# Mutating a minibinder against a pyridoxamine 5'-phosphate oxidase domain protein

A tryptophan juts from a helix at the binding site, which also offers arginines and a threonine-rich loop. The target is a pyridoxamine 5'-phosphate oxidase N-terminal domain-containing protein from Actinomycetes.

Target sequence: MLTDADRALLSRPLHAYVATVAKPDRLPAPRPVWFDLTPEGDIQIFSTPTTARVARLRAVPRATAVVATPIGEPEHWVAVEGDVTLHDEGASELAAKLAHRYWGEELDAAHAAVVDEWLRSELVRIAIHPTAVKRFAD

Starting 64-residue minibinder: MEEIKKAFKAVEKDPTSLEKGQALPDALDDFQQMSSAPKLILEFMYYQKEFYKKFPDLRKKVYN

Predicted starting complex, target first:
């Protein structure tokens, strides 16, 4: 499903723009989030369990995610549609991993305080299992 | 963050108002992780935790 080129893009610390299925009278609301690509080809993000994102995913466990190169690089984007599973286990570990990936391995005091707060909090790991992939590359 | 703080204060002053009660969850749900602003991330987590703890009846009515 994912090509080697897709995996190369999805291995960079870019934002994934994730949208969920909304009720008929509300538009989907794509939001930028940190993400991880698993060796199996799943996209993982984390959230607190009380967000609208998690509530929507409990009702309809489907999501889309788009990742694109920054302006100034050759155009390359990958758009994933997939089935979602929600997990309590591994969420804190994912949050810490992503903090080091996106903020760097050496966290300053302000960033470390955020990680400490995440580690003391209930978090949900959201796994998106791709069922369809679209892409563009120069 | 100012919209979240304003909505929280409005709910504190009038906790039975469904209109004000809906505005706070909407503001919280639109907030995302801000990778460059750790102080704002901590404030967001505070308001999110406090809403479900302080106004449980409004949570039942407005969160759908």

All structures and effects here are computed, not measured in experiments. Each step mutates the working design, the best binder so far, and is compared with it. Only improvements are carried forward.

## Step 1: Asp29→Leu + Gln33→Ile + Asn64→Asp

Binder Asp29 rests against target Ala52, Gln33 meets target Phe46, and Asn64 grazes target Lys23. What do two hydrophobic side chains and a terminal acid change?

Result: The set is predicted to be neutral and is not kept. Leu29 lies against target Arg31 and Arg53, while Ile33 finds no steady partner, so gains and losses may cancel.

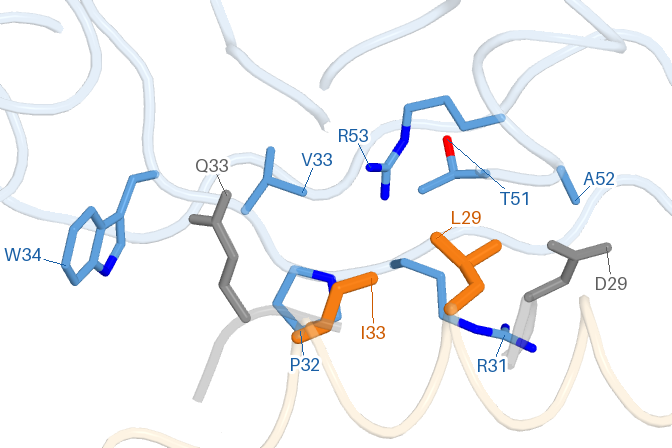
Asp29→Leu + Gln33→Ile, with old side chains gray, new ones orange, and target residues, including Arg31 and Arg53, blue. Throughout, dashed lines are the polar contacts of just the one model drawn; a bond that most other predictions lack is treated as absent in the text.

## Step 2: Gln33→Lys + Lys49→Leu

Gln33 touches target Phe46, and Lys49 forms a salt bridge with target Glu117. What if the positive charge moves to the binder's loop?

Result: The predicted effect is negative. The binder cannot be placed reliably; the missing salt bridge is one possible cause.

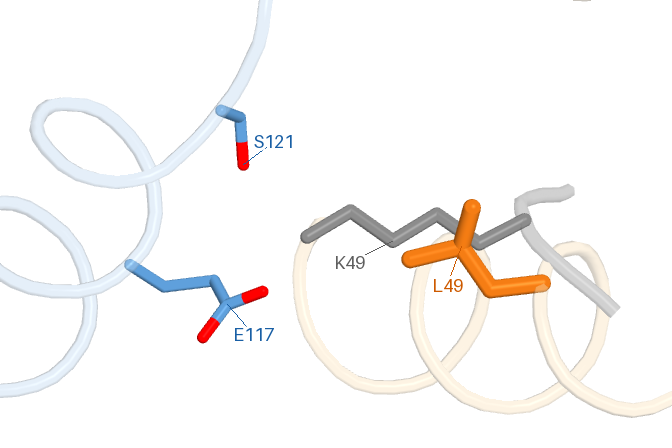
Lys49→Leu, overlaid on the earlier pose, near target Glu117 and Ser121.

## Step 3: Pro38→Tyr + Leu42→Asp + Asn64→Trp

In binder helix 3, Pro38 meets target Ala110 and His111, and Leu42 covers target Ala113, Val114 and Glu117. Asn64 skims target Lys23. How do two rings and an acid fare?

Result: They are computed to be unfavorable, leaving the pose uncertain. Asp42 might repel target Glu117.

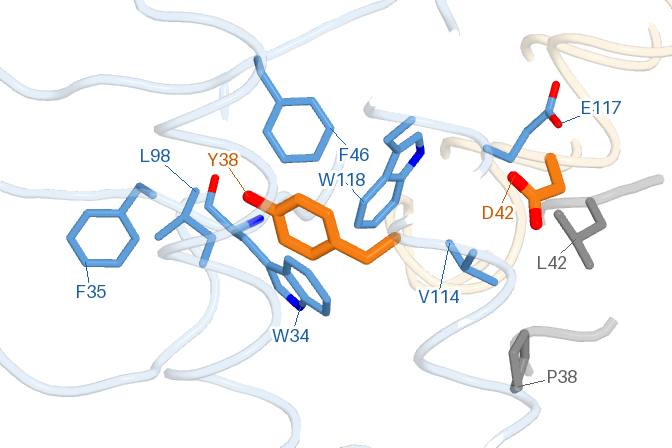
Pro38→Tyr + Leu42→Asp, overlaid on the earlier pose, with target Val114, Glu117 and Trp118.

## Step 4: Met34→Val + Tyr63→Asn

Loop residue Met34 has no steady partner, while Tyr63, in the binder's tail, leans on target Ala52 and Ala55. What do smaller residues do?

Result: The modelled interface improves, and both mutations are kept. Val34 nestles against target His15 and Trp34, Asn63 hydrogen-bonds to target Lys23, and binder Asn64 reaches target Ala55. Either mutation could be responsible.

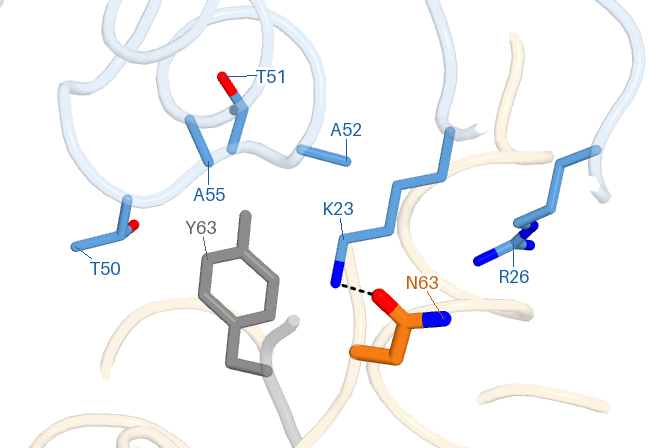
Tyr63→Asn with target Lys23, Ala52 and Ala55.

## Step 5: Leu42→Ser + Asn63→Tyr

Leu42 lies on the target helix around Val114, and Asn63 bonds to target Lys23. What follows from shrinking one and reverting the other?

Result: The pair is predicted to be strongly deleterious, and no dependable pose emerges. Serine probably cannot replace leucine's nonpolar surface.

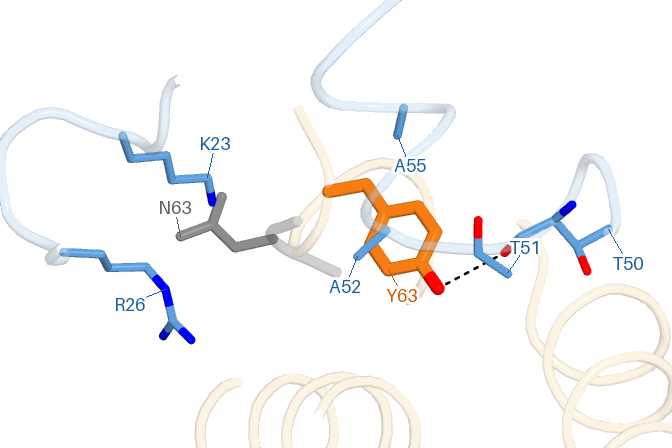
Asn63→Tyr with target Lys23, Ala52 and Ala55.

## Step 6: Leu42→Gln + Tyr52→Phe

Leu42 spans target Ala113, Val114 and Glu117, while Tyr52 hydrogen-bonds to the backbone of target Thr50. What if the first becomes polar and the second nonpolar?

Result: The modelled interface deteriorates. Gln42 only brushes the helix, and Phe52 touches target Thr50 without the hydrogen bond. Both losses may contribute.

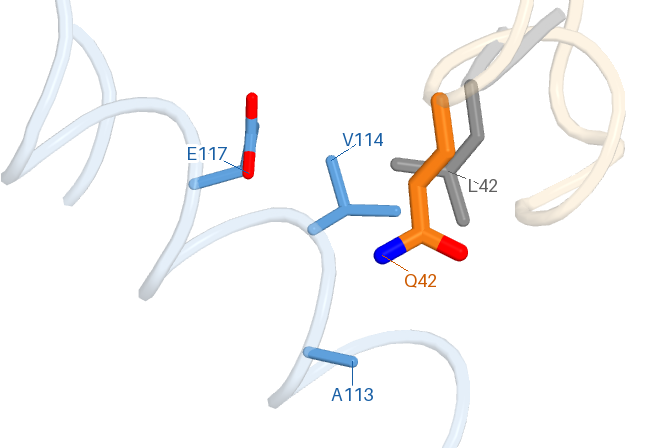
Leu42→Gln with target Ala113, Val114 and Glu117.

## Step 7: Asp29→Ala + Asp30→Asn + Lys49→Ser

Asp29 now pairs with target Arg31 and Arg56, Asp30 with target Arg31, and Lys49 with target Glu117 and Ser121. How does the design respond to uncharged replacements?

Result: The predicted effect is sharply negative, with no reliable placement. Removing several salt bridges together is the likely reason.

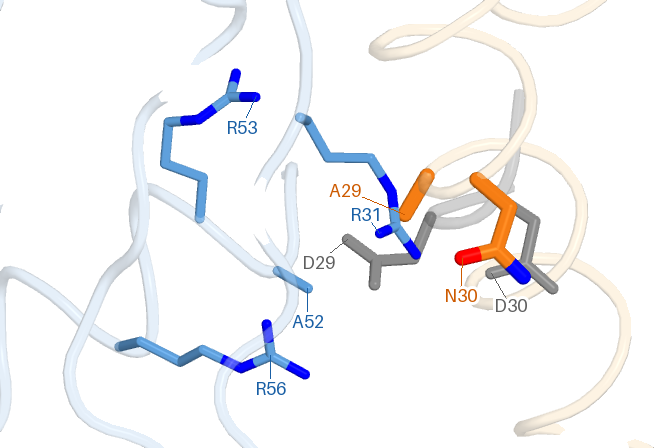
Asp29→Ala + Asp30→Asn, overlaid on the earlier pose, near target Arg31 and Arg56.

## Step 8: Asp29→Val + Gln32→Trp

Asp29 bridges target Arg31 and Arg56, and binder Gln32 rests on target Pro32. Do hydrophobic residues suit these spots?

Result: Together they are predicted to be harmful. The pose is uncertain, so lost charge and tryptophan's bulk are only candidate explanations.

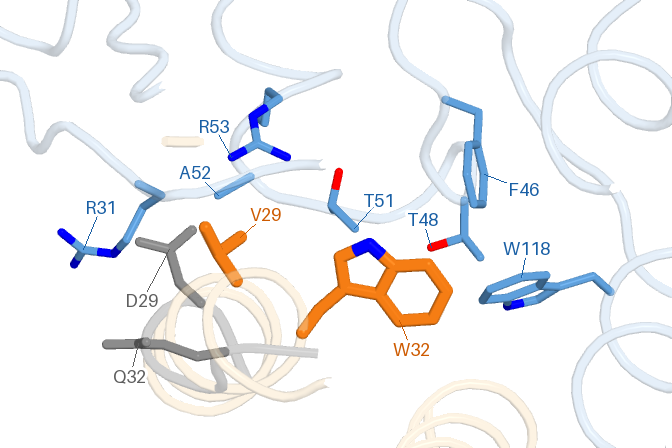
Asp29→Val + Gln32→Trp with target Arg31, Phe46 and Arg53.

## Step 9: Leu42→Tyr + Asn63→Leu

Leu42 sits over target Val114, and Asn63 hydrogen-bonds to target Lys23. What about a ring on the helix and leucine in the tail?

Result: This is computed to be unfavorable, and the binder's position is unresolved. Tyrosine may fit poorly, and leucine's side chain cannot hydrogen-bond.

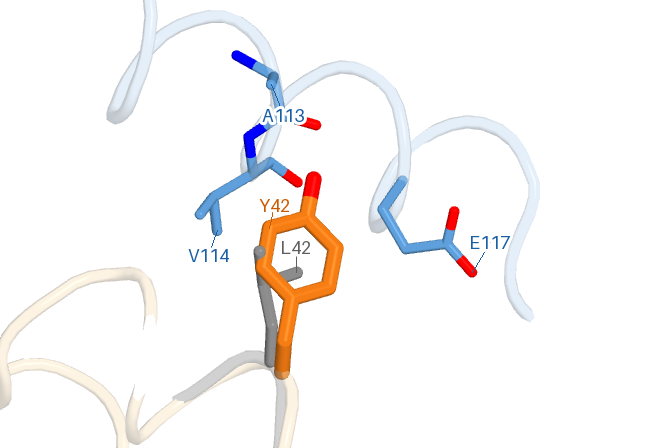
Leu42→Tyr with target Ala113, Val114 and Glu117.

## Step 10: Asp29→Thr + Leu42→Tyr

Asp29 engages target Arg31 and Arg56, and Leu42 the target helix. How does the same tyrosine fare alongside threonine?

Result: The modelled interface deteriorates greatly, leaving no trustworthy pose. Comparison with step 9 suggests that Asp29→Thr costs more than Asn63→Leu.

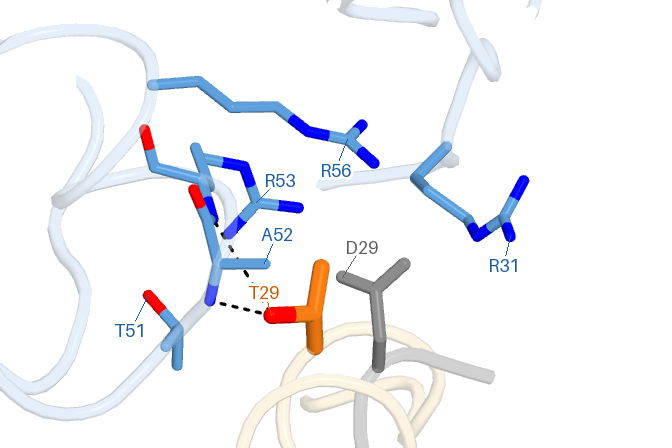
Asp29→Thr with target Arg31, Arg53 and Arg56.

## Step 11: Gln33→Phe + Arg59→His

Gln33 now just grazes target Trp118, and Arg59, in helix 4, skims target Thr50. What happens with a ring at each position?

Result: The pair is computed to be highly favorable and joins the working design. Phe33 settles among target Trp34, Phe46 and Trp118, and His59 hydrogen-bonds to the backbone of target Thr50. Binder Asn63 trades its bond to target Lys23 for backbone bonds to target Thr50 and Ala52. These gains plausibly outweigh Asp29's lost bridge to target Arg31.

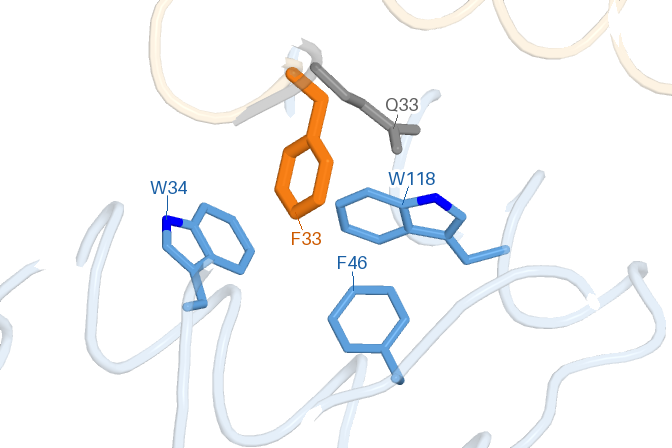
Gln33→Phe with target Trp34, Phe46 and Trp118.

## Step 12: Asp26→Asn + Gln32→Met + Val34→Tyr

Asp26 pairs with target Arg26, Gln32 touches target Arg31 and Pro32, and Val34 fits against target His15, Pro32, Val33 and Trp34. What do less charge and more bulk bring?

Result: The predicted effect is strongly negative. The salt bridge disappears, and Met32 keeps only target Pro32. Tyr34 reaches target Phe46, but binder Phe33 loses target Trp34, possibly through crowding.

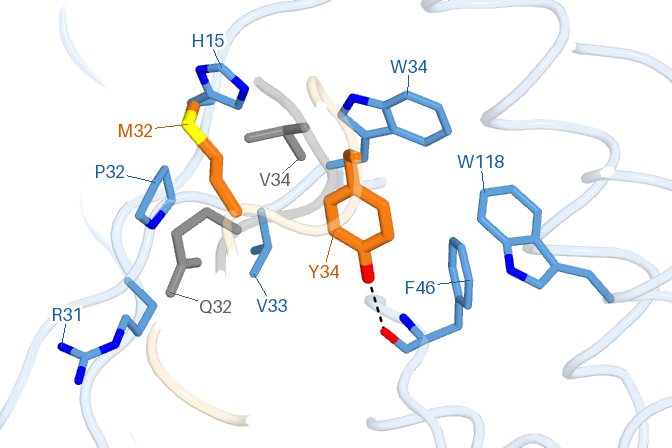
Val34→Tyr + Gln32→Met with target Pro32, Trp34 and Phe46.

## Step 13: Leu42→Arg + Met45→Gly

Leu42 and Met45 both touch target Glu117, and Met45 also meets target Trp118. How do arginine and glycine compare?

Result: They are predicted to be very harmful. Arg42 gains a salt bridge to target Glu117, but Gly45 has no steady contact, and binder Phe33 loses target Trp34 and Phe46. The bridge apparently cannot offset the lost packing.

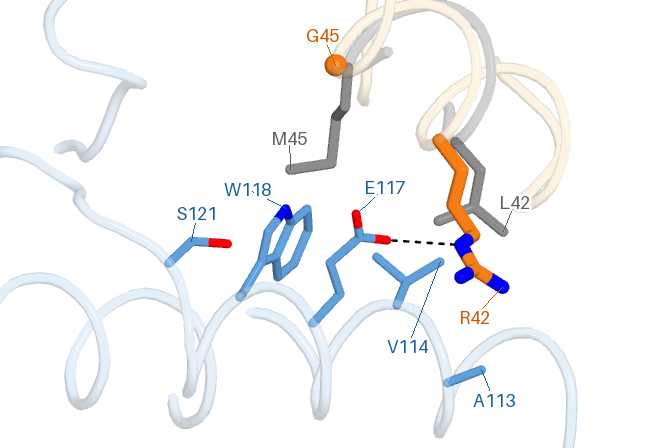
Leu42→Arg + Met45→Gly with target Val114, Glu117 and Trp118.

## Step 14: Phe33→Leu + Val34→Ala

Phe33 occupies the target's aromatic cluster, with Val34 alongside at target Pro32 and Trp34. What if both shrink but stay hydrophobic?

Result: The change is predicted to be deleterious. Leu33 retains only target Trp118, and Ala34 only target His15 and Val33, suggesting that the site is underfilled.

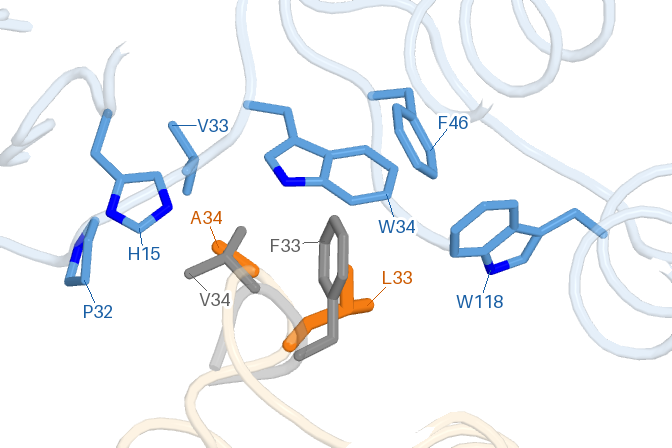
Phe33→Leu + Val34→Ala with target His15, Trp34, Phe46 and Trp118.

## Step 15: Pro25→Val + Ser35→Asp + Leu40→Glu

Pro25 in helix 2, Ser35 in the loop and Leu40 in helix 3 currently lack steady target contacts. Does changing them matter?

Result: The predicted effect is positive, and all are kept. Val25 brushes target Ala52, Asp35 grazes target His15, and Glu40 has no partner. Binder Asn63 adds a bond to the backbone of target Thr51, but the mutated residues' own contacts do not explain the gain.

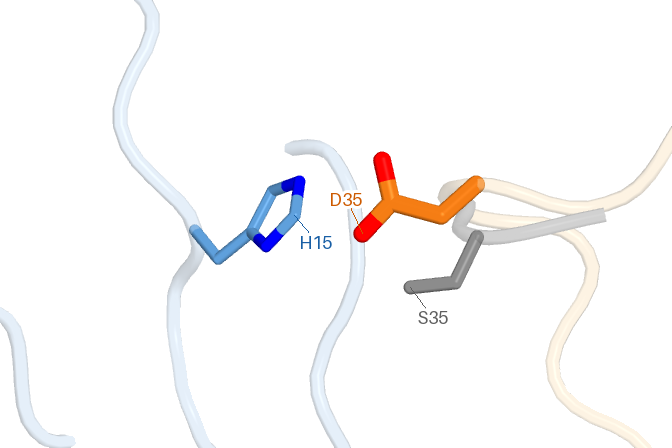
Ser35→Asp with target His15.

## Step 16: Leu42→Phe + Gln48→Met + Tyr52→Phe

Leu42 lies on the target helix, Gln48 hydrogen-bonds to target Thr50, and Tyr52 rests on that threonine. How does a less polar helix 3 fare?

Result: It is computed to be unfavorable. All three still touch their partners, but Met48 lacks glutamine's hydrogen bonds and binder Asn63 loses its own, which probably accounts for the decline.

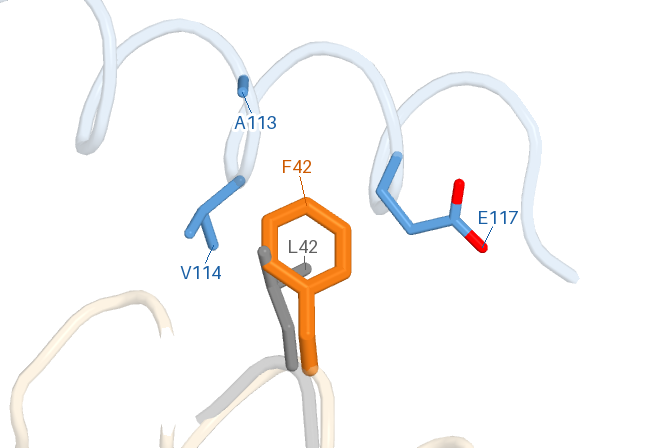
Leu42→Phe with target Ala113, Val114 and Glu117.

## Step 17: Gln22→His + Asp29→Arg

Gln22 skims target Arg26, and Asp29 pairs with target Arg56. What do a histidine and a charge reversal do?

Result: The modelled interface deteriorates. His22 remains peripheral, while Arg29 sits near target Arg26, Arg31 and Arg56, where repulsion is likely.

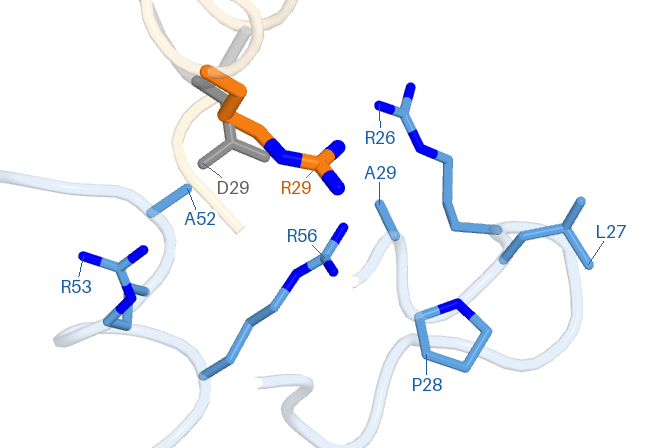
Asp29→Arg with target Arg26, Arg53 and Arg56.

## The final design and what the target wants

The best design carries Pro25→Val + Gln33→Phe + Met34→Val + Ser35→Asp + Leu40→Glu + Arg59→His + Tyr63→Asn. Its interface is confidently modelled and predicted to be far better than the starting one.

Final sequence: MEEIKKAFKAVEKDPTSLEKGQALVDALDDFQFVDSAPKEILEFMYYQKEFYKKFPDLHKKVNN

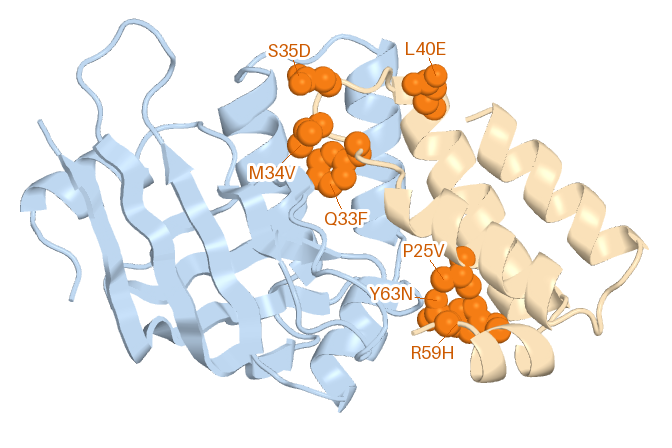
The final complex, with the target pale blue, the binder pale orange and mutated side chains as orange spheres.

Because mutations always come in groups, individual roles are inferred. The predictions favor a hydrophobic center: binder Phe33 among target Trp34, Phe46 and Trp118, a compact Val34 beside it, and binder Pro38, Ile41, Leu42 and Met45 along the target helix. Around this, they favor acids at binder positions 26, 29 and 30 facing the target's arginines, and hydrogen-bonding side chains at 48, 59 and 63 facing target Thr50 and its neighbors.

They disfavor variants that replace binder Leu42, shrink the Phe33 and Val34 pair, remove established salt bridges, strip hydrogen bonds from the threonine loop, or put positive charge among the target's arginines.